# Designing a nanobody against a peptidyl-prolyl cis-trans isomerase

Target, a peptidyl-prolyl cis-trans isomerase: MTTSPIATATATMHTNRGDIKIALFGNHAPKTVANFVGLAQGTKEYSTTNASGGSSGPFYDGAVFHRVIGGFMIQGGDPTGTGRGGPGYKFEDEFHPELVFDKPYLLAMANAGPGTNGSQFFITVGQTPHLNRKHTIFGEVVDPDSRGVVDAIANTATDRGDRPTEPVVIESVTVS

Starting nanobody, numbered sequentially along the chain: EVQLVESGGGLVQAGGSLRLSCVASGIDISLRMMAWYRQPPGNERDWVATIYKEEAFYADSVKGRFTVSRDNAKNTLYLQMNSLEPEDTATYYCWDYKNKIWGQGTLVTVSS

Folding the sequences together gives this model.
């Protein structure tokens, strides 16, 4: 019987498509969770422009899910919305042997190779074992209503570049 | 209706090669993330390879020996299997991530 990791905090992404509540695994991926929470709350220092056009404060407010692939994942957390942006720093991966991409609704860091985590993240909507040991898993969407929001986003119409034709916007992120 | 039909399995000697095909209908595979899985006798399905656009990904156990590809004109996904080992014996399935559907499978038996 598979057991879920113990959550150390809950993030709620308040999007224009609904709320997504995410259990965060601060014991399995402490640096990654601290980075995500710090960026979300504006308590982590960064050197780039945030999604609202400012140089300080909540990093993700106004960011979009800029890359959506049905059956695979929804990706966001880039303040520029281009897929090439981030907070101006990179940090190491935090792989845990018990956290693998064997179920949907996992929250993980996007990257450009080993040790290149910044601000971008994705939420899976299927099993994605090709990502094992390549992306830090640091949370899970457990709540059924929240999973429904993720599914609706994953099925939104997209252009050739996998960008939603109607923007999906993270209006704010609260952590409890 | 989306359908995936695998073929190309059979009996092959260790060290040999086979190419599996998965013909799709009801979807355009050029726009899809697709995968190959396999189910060894008496075991669960294991991921083998995934392809999306120009990128391909492989399980460690098959890297360097297997190649996933597709022919968009024929709407067909391929798995080229080289240097086959008895441990590669399994029923091989193609998988469409978006519709979450499997084909019927094609049996590959690798004899020593």
């Amino acid at each position: 019987m598979t057991t879920s990791p113990i959550a150390t905090a809950t993030a709620t992404m308040h999007t224009n498509r609904g709320d997504i509540k995410i259990a965060l695994f601060g014991n399995h991926a402490p640096k990654t969770v601290a980075n995500f929470v710090g960026l979300a709350q504006g308590t982590k220092e960064y050197s780039t422009t945030n999604a609202s056009g400012g140089s300080s404060g909540p990093f993700y407010d106004g960011a979009v899910f800029h890359r959506v692939i049905g059956g695979f994942m929804i990706q966001g957390g880039d303040p520029t919305g281009t897929g090439r942006g981030g907070p101006g720093y990179k940090f190491e991966d935090e792989f845990h042997p018990e956290l693998v991409f064997d179920k949907p609704y996992l929250l993980a860091m996007a990257n450009a190779g080993p040790g290149t985590n910044g601000s971008q993240f994705f939420i899976t909507v299927g099993q994605t074992p090709h990502l094992n040991r390549k992306h830090t898993i640091f949370g899970e969407v457990v709540d059924p209503d929240s999973r429904g929001v993720v599914d609706a986003i994953a099925n939104t119409a997209t252009d050739r570049g996998d960008r939603p034709t109607e923007p999906v916007v993270i209006e704010s992120v609260t952590v409890s | 209706e989306v359908q995936l039909v695998e073929s190309g399995g059979g009996l092959v000697q260790a060290g040999g090669s086979l190419r599996l095909s998965c013909v799709a209908s009801g979807i355009d595979i050029s726009l899809r993330m697709m995968a190959w899985y396999r189910q060894p006798p008496g075991n669960e399905r294991d991921w083998v390879a995934t392809i999306y656009k120009e990128e391909a990904f492989y399980a460690d156990s098959v890297k360097g020996r297997f190649t996933v590809s597709r022919d968009n004109a024929k709407n067909t996904l391929y798995l080229q299997m080289n240097s086959l080992e008895p441990e590669d014996t399994a029923t091989y399935y193609c998988w469409d991530y978006k519709n979450k559907i499997w084909g019927q499978g094609t049996l590959v038996t690798v004899s020593s």

All structures and binding outcomes here are computed predictions, with no experimental measurements behind them.

Trial 1. The starting design is the parent, and the mutation is Y52R, in CDR2. The nanobody's Tyr52 packs against the target's Ile69 and hydrogen-bonds to its Asp162. For the Y52R variant, the predicted binding affinity declines sharply, and the parent stays. The variant has no reliable docked position, so its contacts cannot be read. Arginine could in principle pair with an aspartate, but a flexible, charged chain is probably a poor substitute for a ring lying against isoleucine.

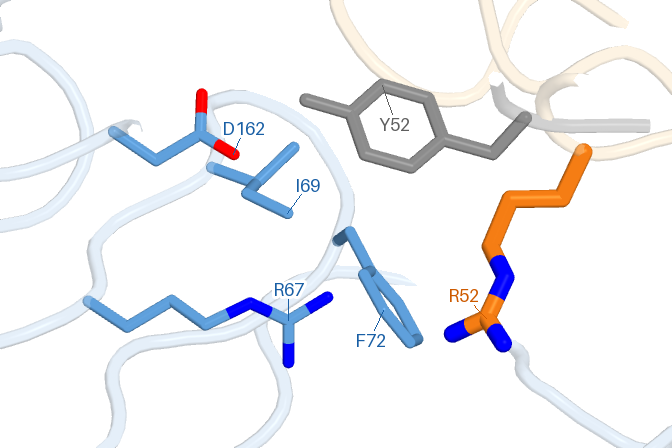
Y52R beside the target's Arg67, Ile69, Phe72 and Asp162, with the old side chain in gray, the new one in orange and target residues in blue. Each close-up shows one of several predicted models, with close polar atoms joined by dashes; a bond that most other predictions lack is treated as absent in the text.

Trial 2. Y52W puts a larger aromatic group in place of the tyrosine that touches the target's Ile69 and Asp162. The short version for Y52W: likely much worse binding. The parent is kept. The model cannot place this variant with confidence. Tryptophan has both a ring system and a hydrogen-bond donor, but its extra width and differently placed donor may keep it from serving both partners.

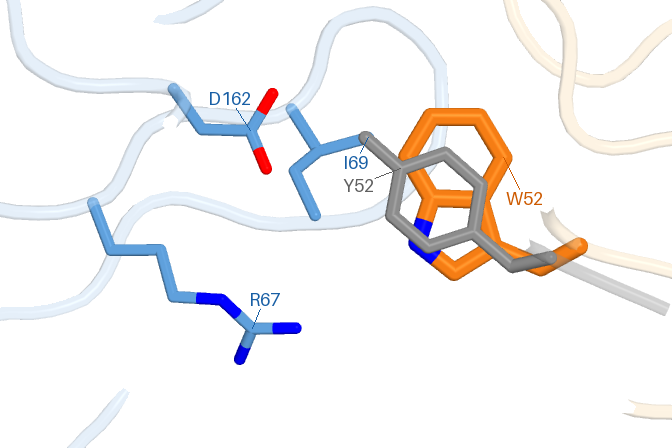
Y52W with the target's Arg67, Ile69 and Asp162.

Trial 3. M33L changes the CDR1 methionine that rests on the target's Phe72. Per the model, M33L probably impairs recognition of the target severely, so Met33 stays. No dependable complex emerges. Leucine is hydrophobic and similar in volume, but it is shorter and branched, which suggests that shape matters here as well as hydrophobicity.

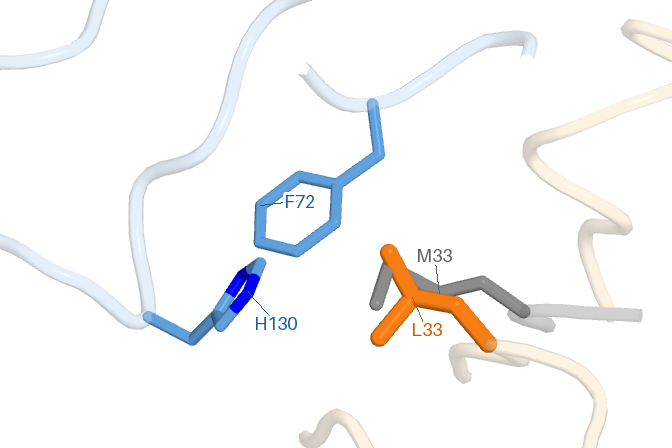
M33L with the target's Phe72 and His130.

Trial 4. Y52F removes only the hydroxyl from Tyr52, whose partners on the target are Ile69 and Asp162. For the Y52F variant, the computed affinity drops steeply, and the parent is unchanged. Its binding mode is uncertain. Because the ring is preserved, this comparison points to the hydroxyl, and presumably its hydrogen bond to Asp162, as an important part of what tyrosine supplies.

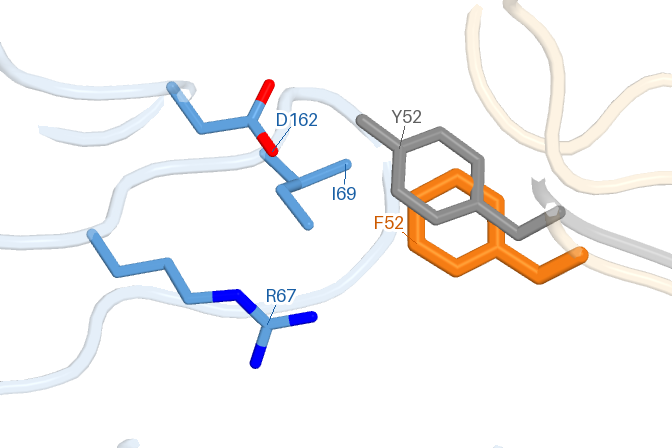
Y52F with the target's Arg67, Ile69 and Asp162.

Trial 5. Y52N replaces the same tyrosine, packed on the target's Ile69 and bonded to Asp162, with a small amide. The short version for Y52N: likely far weaker binding. Tyr52 remains. The prediction offers no trustworthy arrangement of the two proteins. Asparagine can donate a hydrogen bond, but it probably lacks the reach to get to Asp162 and the surface to cover Ile69.

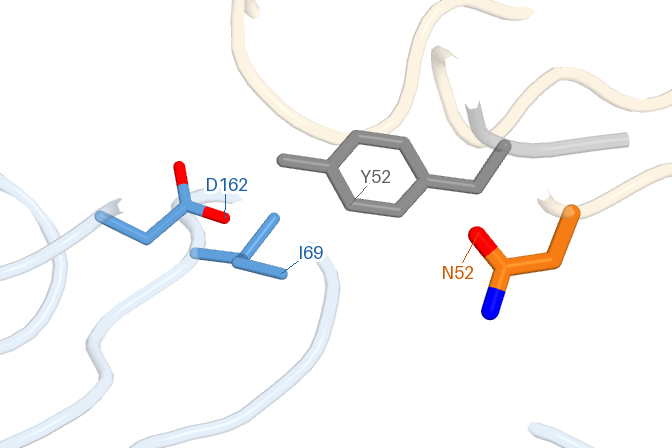
Y52N with the target's Ile69 and Asp162.

Trial 6. K98R exchanges one basic residue for another in CDR3, where Lys98 lies against the target's Gly70. Per the model, K98R probably leaves recognition of the target intact. With no clear gain, the parent keeps lysine. Arg98 packs on Gly70 just as Lys98 does. Glycine offers essentially a patch of backbone, and either long side chain seems able to lie along it.

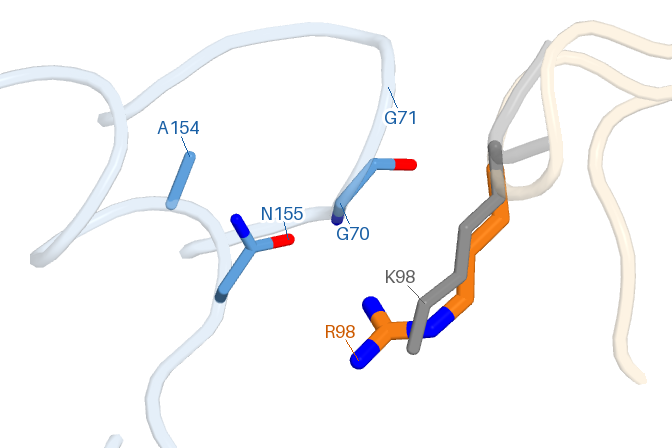
K98R with the target's Gly70, Gly71, Ala154 and Asn155.

Trial 7. K98P puts proline in place of the lysine that contacts the target's Gly70. For the K98P variant, the modelled affinity falls a long way, and the mutation is set aside. The complex is too uncertain to show new contacts. Proline removes the long, charged side chain and a backbone NH, and it restricts the backbone, so it may both lose the contact and distort this short CDR3.

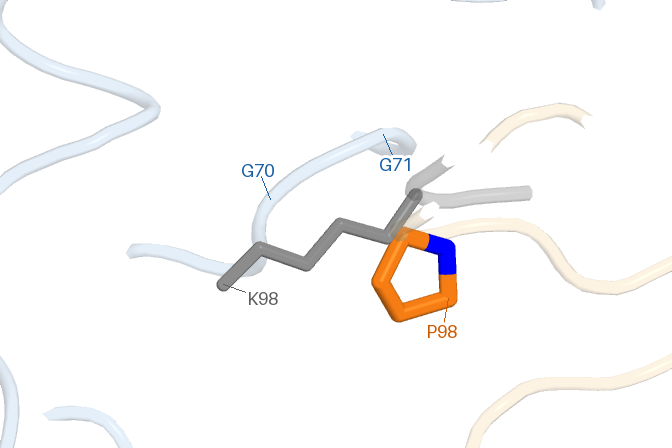
K98P with the target's Gly70 and Gly71.

Trial 8. M33S swaps the methionine packed on the target's Phe72 for a small polar residue. The short version for M33S: likely a large loss of binding. The parent stands. The model finds no convincing fit to the target. Serine is probably too short and too polar to cover a phenyl ring, consistent with a need for methionine's long, nonpolar chain.

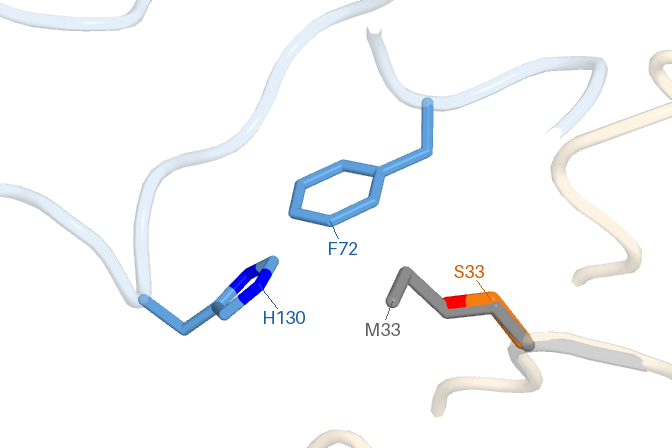
M33S laid onto the parent's pose, with the target's Phe72 and His130.

Trial 9. Y52G deletes the side chain that meets the target's Ile69 and Asp162. Per the model, Y52G probably impairs recognition greatly, and it is not kept. Again the docking is unresolved. Glycine can provide neither side-chain interaction and also loosens the backbone. Taken together, the Tyr52 variants suggest that the site needs both the ring and a precisely placed hydroxyl.

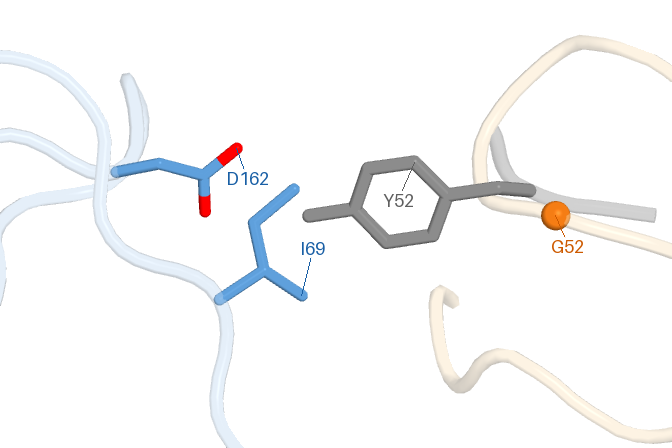
Y52G with the target's Ile69 and Asp162.

Trial 10. K53T alters the next CDR2 residue. Lys53 forms a salt bridge with the target's Asp162 and a hydrogen bond to the backbone of its Arg160. For the K53T variant, the predicted affinity declines markedly, so Lys53 is retained. No well-defined complex is obtained. Threonine is short and neutral, so it cannot form the salt bridge and is unlikely to reach that backbone.

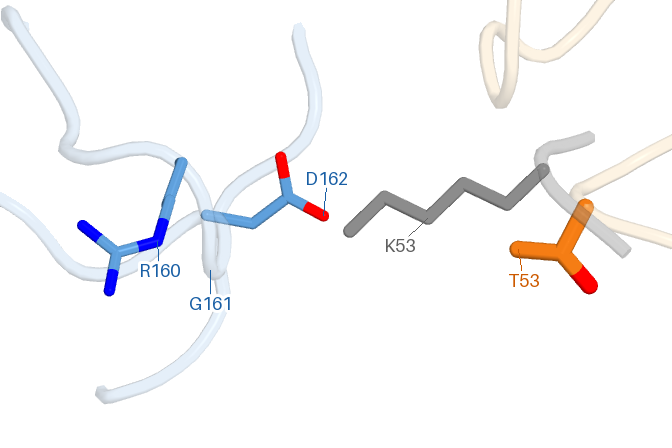
K53T with the target's Arg160, Gly161 and Asp162.

Trial 11. K53R substitutes arginine for the lysine that engages the target's Asp162 and the Arg160 backbone. The short version for K53R: likely no real change in binding. The parent continues with lysine. Arg53 makes the same salt bridge and the same backbone hydrogen bond. This loop of the target apparently accepts either an ammonium or a guanidinium group at the end of a long chain.

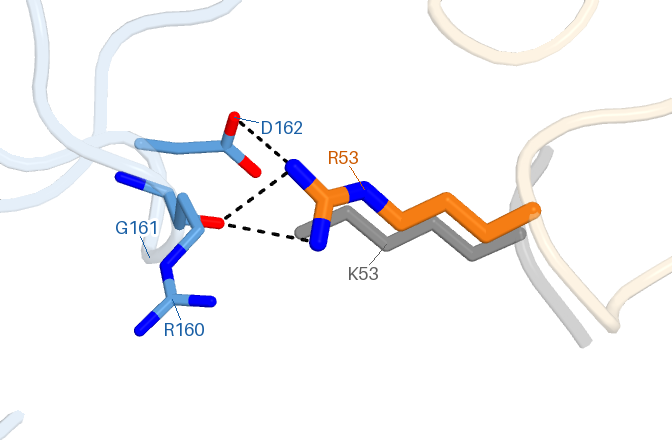
K53R with the target's Arg160, Gly161 and Asp162.

Trial 12. K53N places an amide where Lys53 bonds to the target's Arg160 backbone and Asp162. Per the model, K53N probably does heavy damage to target recognition, and the parent is retained. The variant's placement is unreliable. Asparagine has a hydrogen-bond donor but neither the length nor the charge shared by lysine and arginine, so a donor alone appears insufficient.

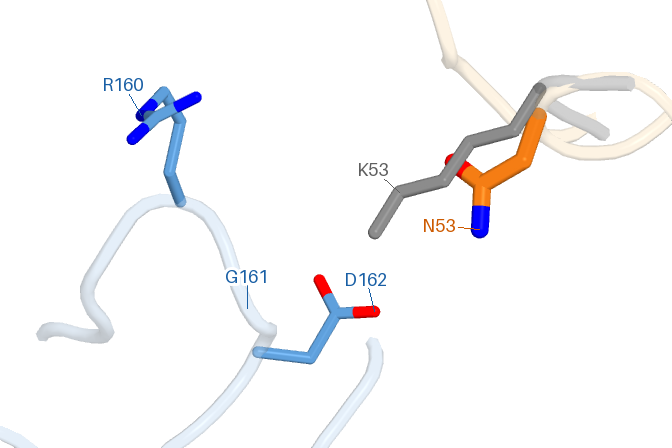
K53N superimposed on the parent's pose, with the target's Arg160, Gly161 and Asp162.

Trial 13. K53H introduces an imidazole in place of the lysine paired with the target's Asp162 and Arg160 backbone. For the K53H variant, the expected affinity is much lower, and lysine stays. The model does not settle on a credible binding mode. Although often grouped with the basic residues, histidine is mostly uncharged near neutral pH and has less reach, which probably makes it a poor partner for Asp162.

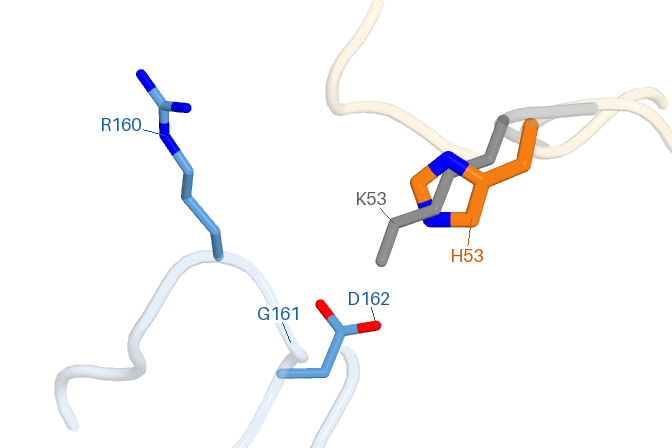
K53H with the target's Arg160, Gly161 and Asp162.

Trial 14. M33F puts an aromatic ring in place of the methionine that touches the target's Phe72. The short version for M33F: likely worse binding, though by less than with leucine or serine. Met33 is kept. Here too the geometry is in doubt. Phenylalanine may retain some nonpolar contact, but the three substitutions together suggest that a flexible, unbranched chain fits this space best.

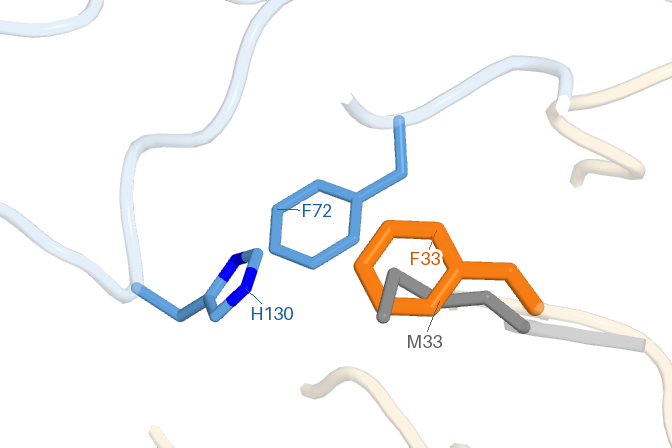
M33F with the target's Phe72 and His130.

Trial 15. F57W enlarges the CDR2 ring that packs against His130, in a helix of the target. Per the model, F57W probably enhances recognition of the target, and this variant becomes the parent. Trp57 still packs on His130, with no new partner to explain the gain. A plausible reason is that the broader indole ring covers the histidine more fully.

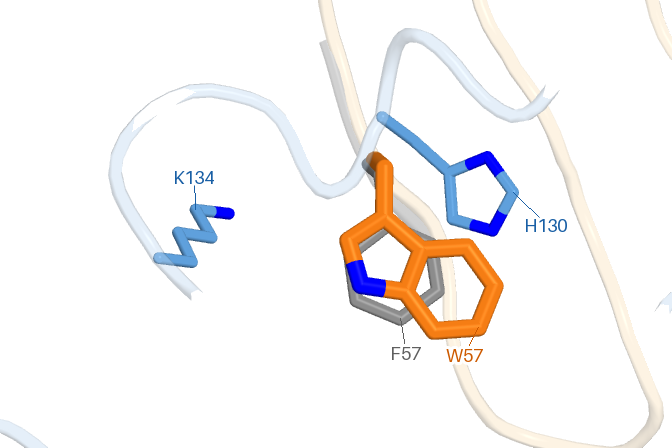
F57W with the target's His130 and Lys134.

Trial 16. Y97M is made in CDR3 of the parent carrying Trp57, where Tyr97 touches the target's Gly71 and His130. For the Y97M variant, the predicted binding affinity improves, and the double mutant becomes the parent. Met97 keeps the Gly71 contact, gives up His130 and gains Phe72. Its flexible chain probably settles against the phenyl ring, joining the nanobody's Met33 there, while the nanobody's Trp47, Thr50 and Trp57 continue to cover His130.

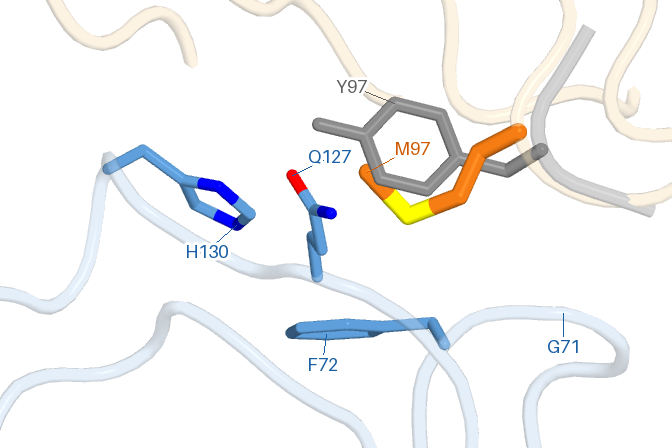
Y97M with the target's Gly71, Phe72, Gln127 and His130.

Trial 17. K53L is made in the parent with Trp57 and Met97, whose Lys53 still bonds to the target's Asp162 and Arg160 backbone. The short version for K53L: likely worse binding. The parent is unchanged. Leu53 makes no consistent contact with the target, as expected of a hydrocarbon facing polar partners. The loss is smaller than with the other neutral replacements, perhaps because the stronger parent cushions it, though the different backgrounds prevent a direct comparison.

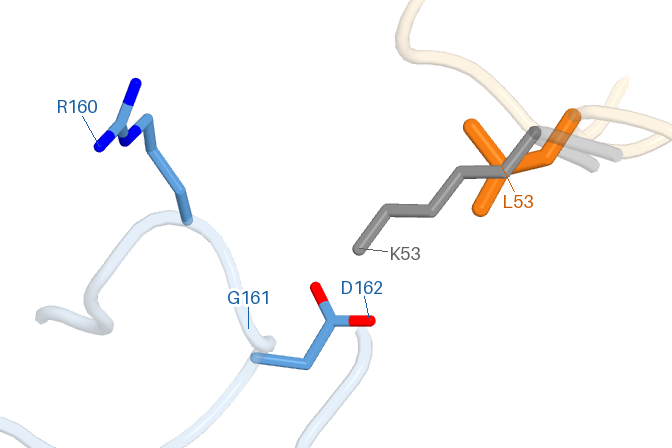
K53L with the target's Arg160, Gly161 and Asp162.

Trial 18. K100F replaces the CDR3 lysine that hydrogen-bonds to the backbone of the target's Val125. Per the model, K100F probably impairs recognition severely, so Lys100 stays. Phe100 only grazes the target's Gly71, Val125 and Gly126, and the nanobody's Met97 loses its contact with Gly71. The ring cannot replace a side-chain hydrogen bond, and its bulk may shift CDR3, spreading the damage to a nearby residue.

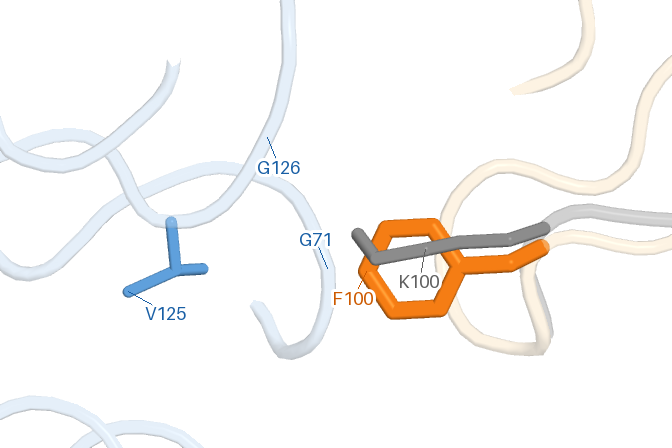
K100F with the target's Gly71, Val125 and Gly126.

The best design overall carries F57W and Y97M: EVQLVESGGGLVQAGGSLRLSCVASGIDISLRMMAWYRQPPGNERDWVATIYKEEAWYADSVKGRFTVSRDNAKNTLYLQMNSLEPEDTATYYCWDMKNKIWGQGTLVTVSS

It is predicted to bind far better than the starting nanobody, although confidence in its modelled interface is only moderate.

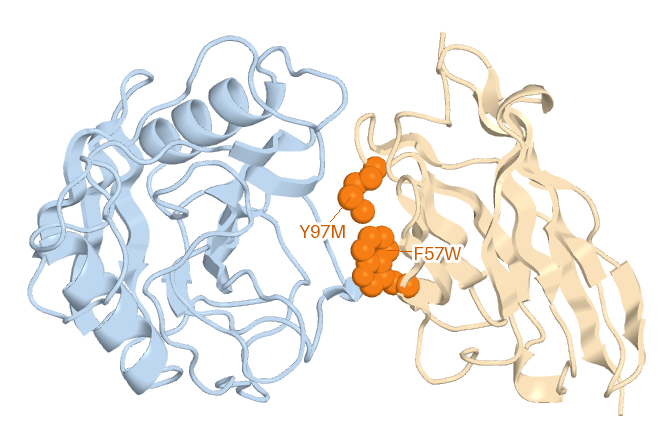
The whole final complex, with the target in pale blue, the nanobody in pale orange and the side chains of Trp57 and Met97 as orange spheres.

For this target, the predictions favor close nonpolar packing supported by well-placed polar bonds. The target's Phe72 is best met by flexible methionines at nanobody positions 33 and 97, and its His130 by a broad aromatic ring, tryptophan, at 57. The target's Ile69 and Asp162 call for tyrosine at nanobody position 52, while Asp162 and the Arg160 backbone call for a long, positive side chain, lysine or arginine, at 53. Either of those residues also serves at 98, against the target's Gly70, and lysine at 100 supplies the hydrogen bond to the target's Val125 backbone.

Other contacts in the model are untested by mutation. The nanobody's Trp47 packs on the target's Pro129 and His130, its Thr50 packs on His130, and its Asp60 forms a salt bridge with the target's Arg133. The nanobody's Lys63 lies near the target's Lys134, a possibly unfavorable meeting of like charges.

The predictions argue against branched, small polar or aromatic residues at nanobody position 33, neutral residues at 53, proline at 98 and phenylalanine at 100. They also disfavor every replacement tried for Tyr52, even one that removes only its hydroxyl.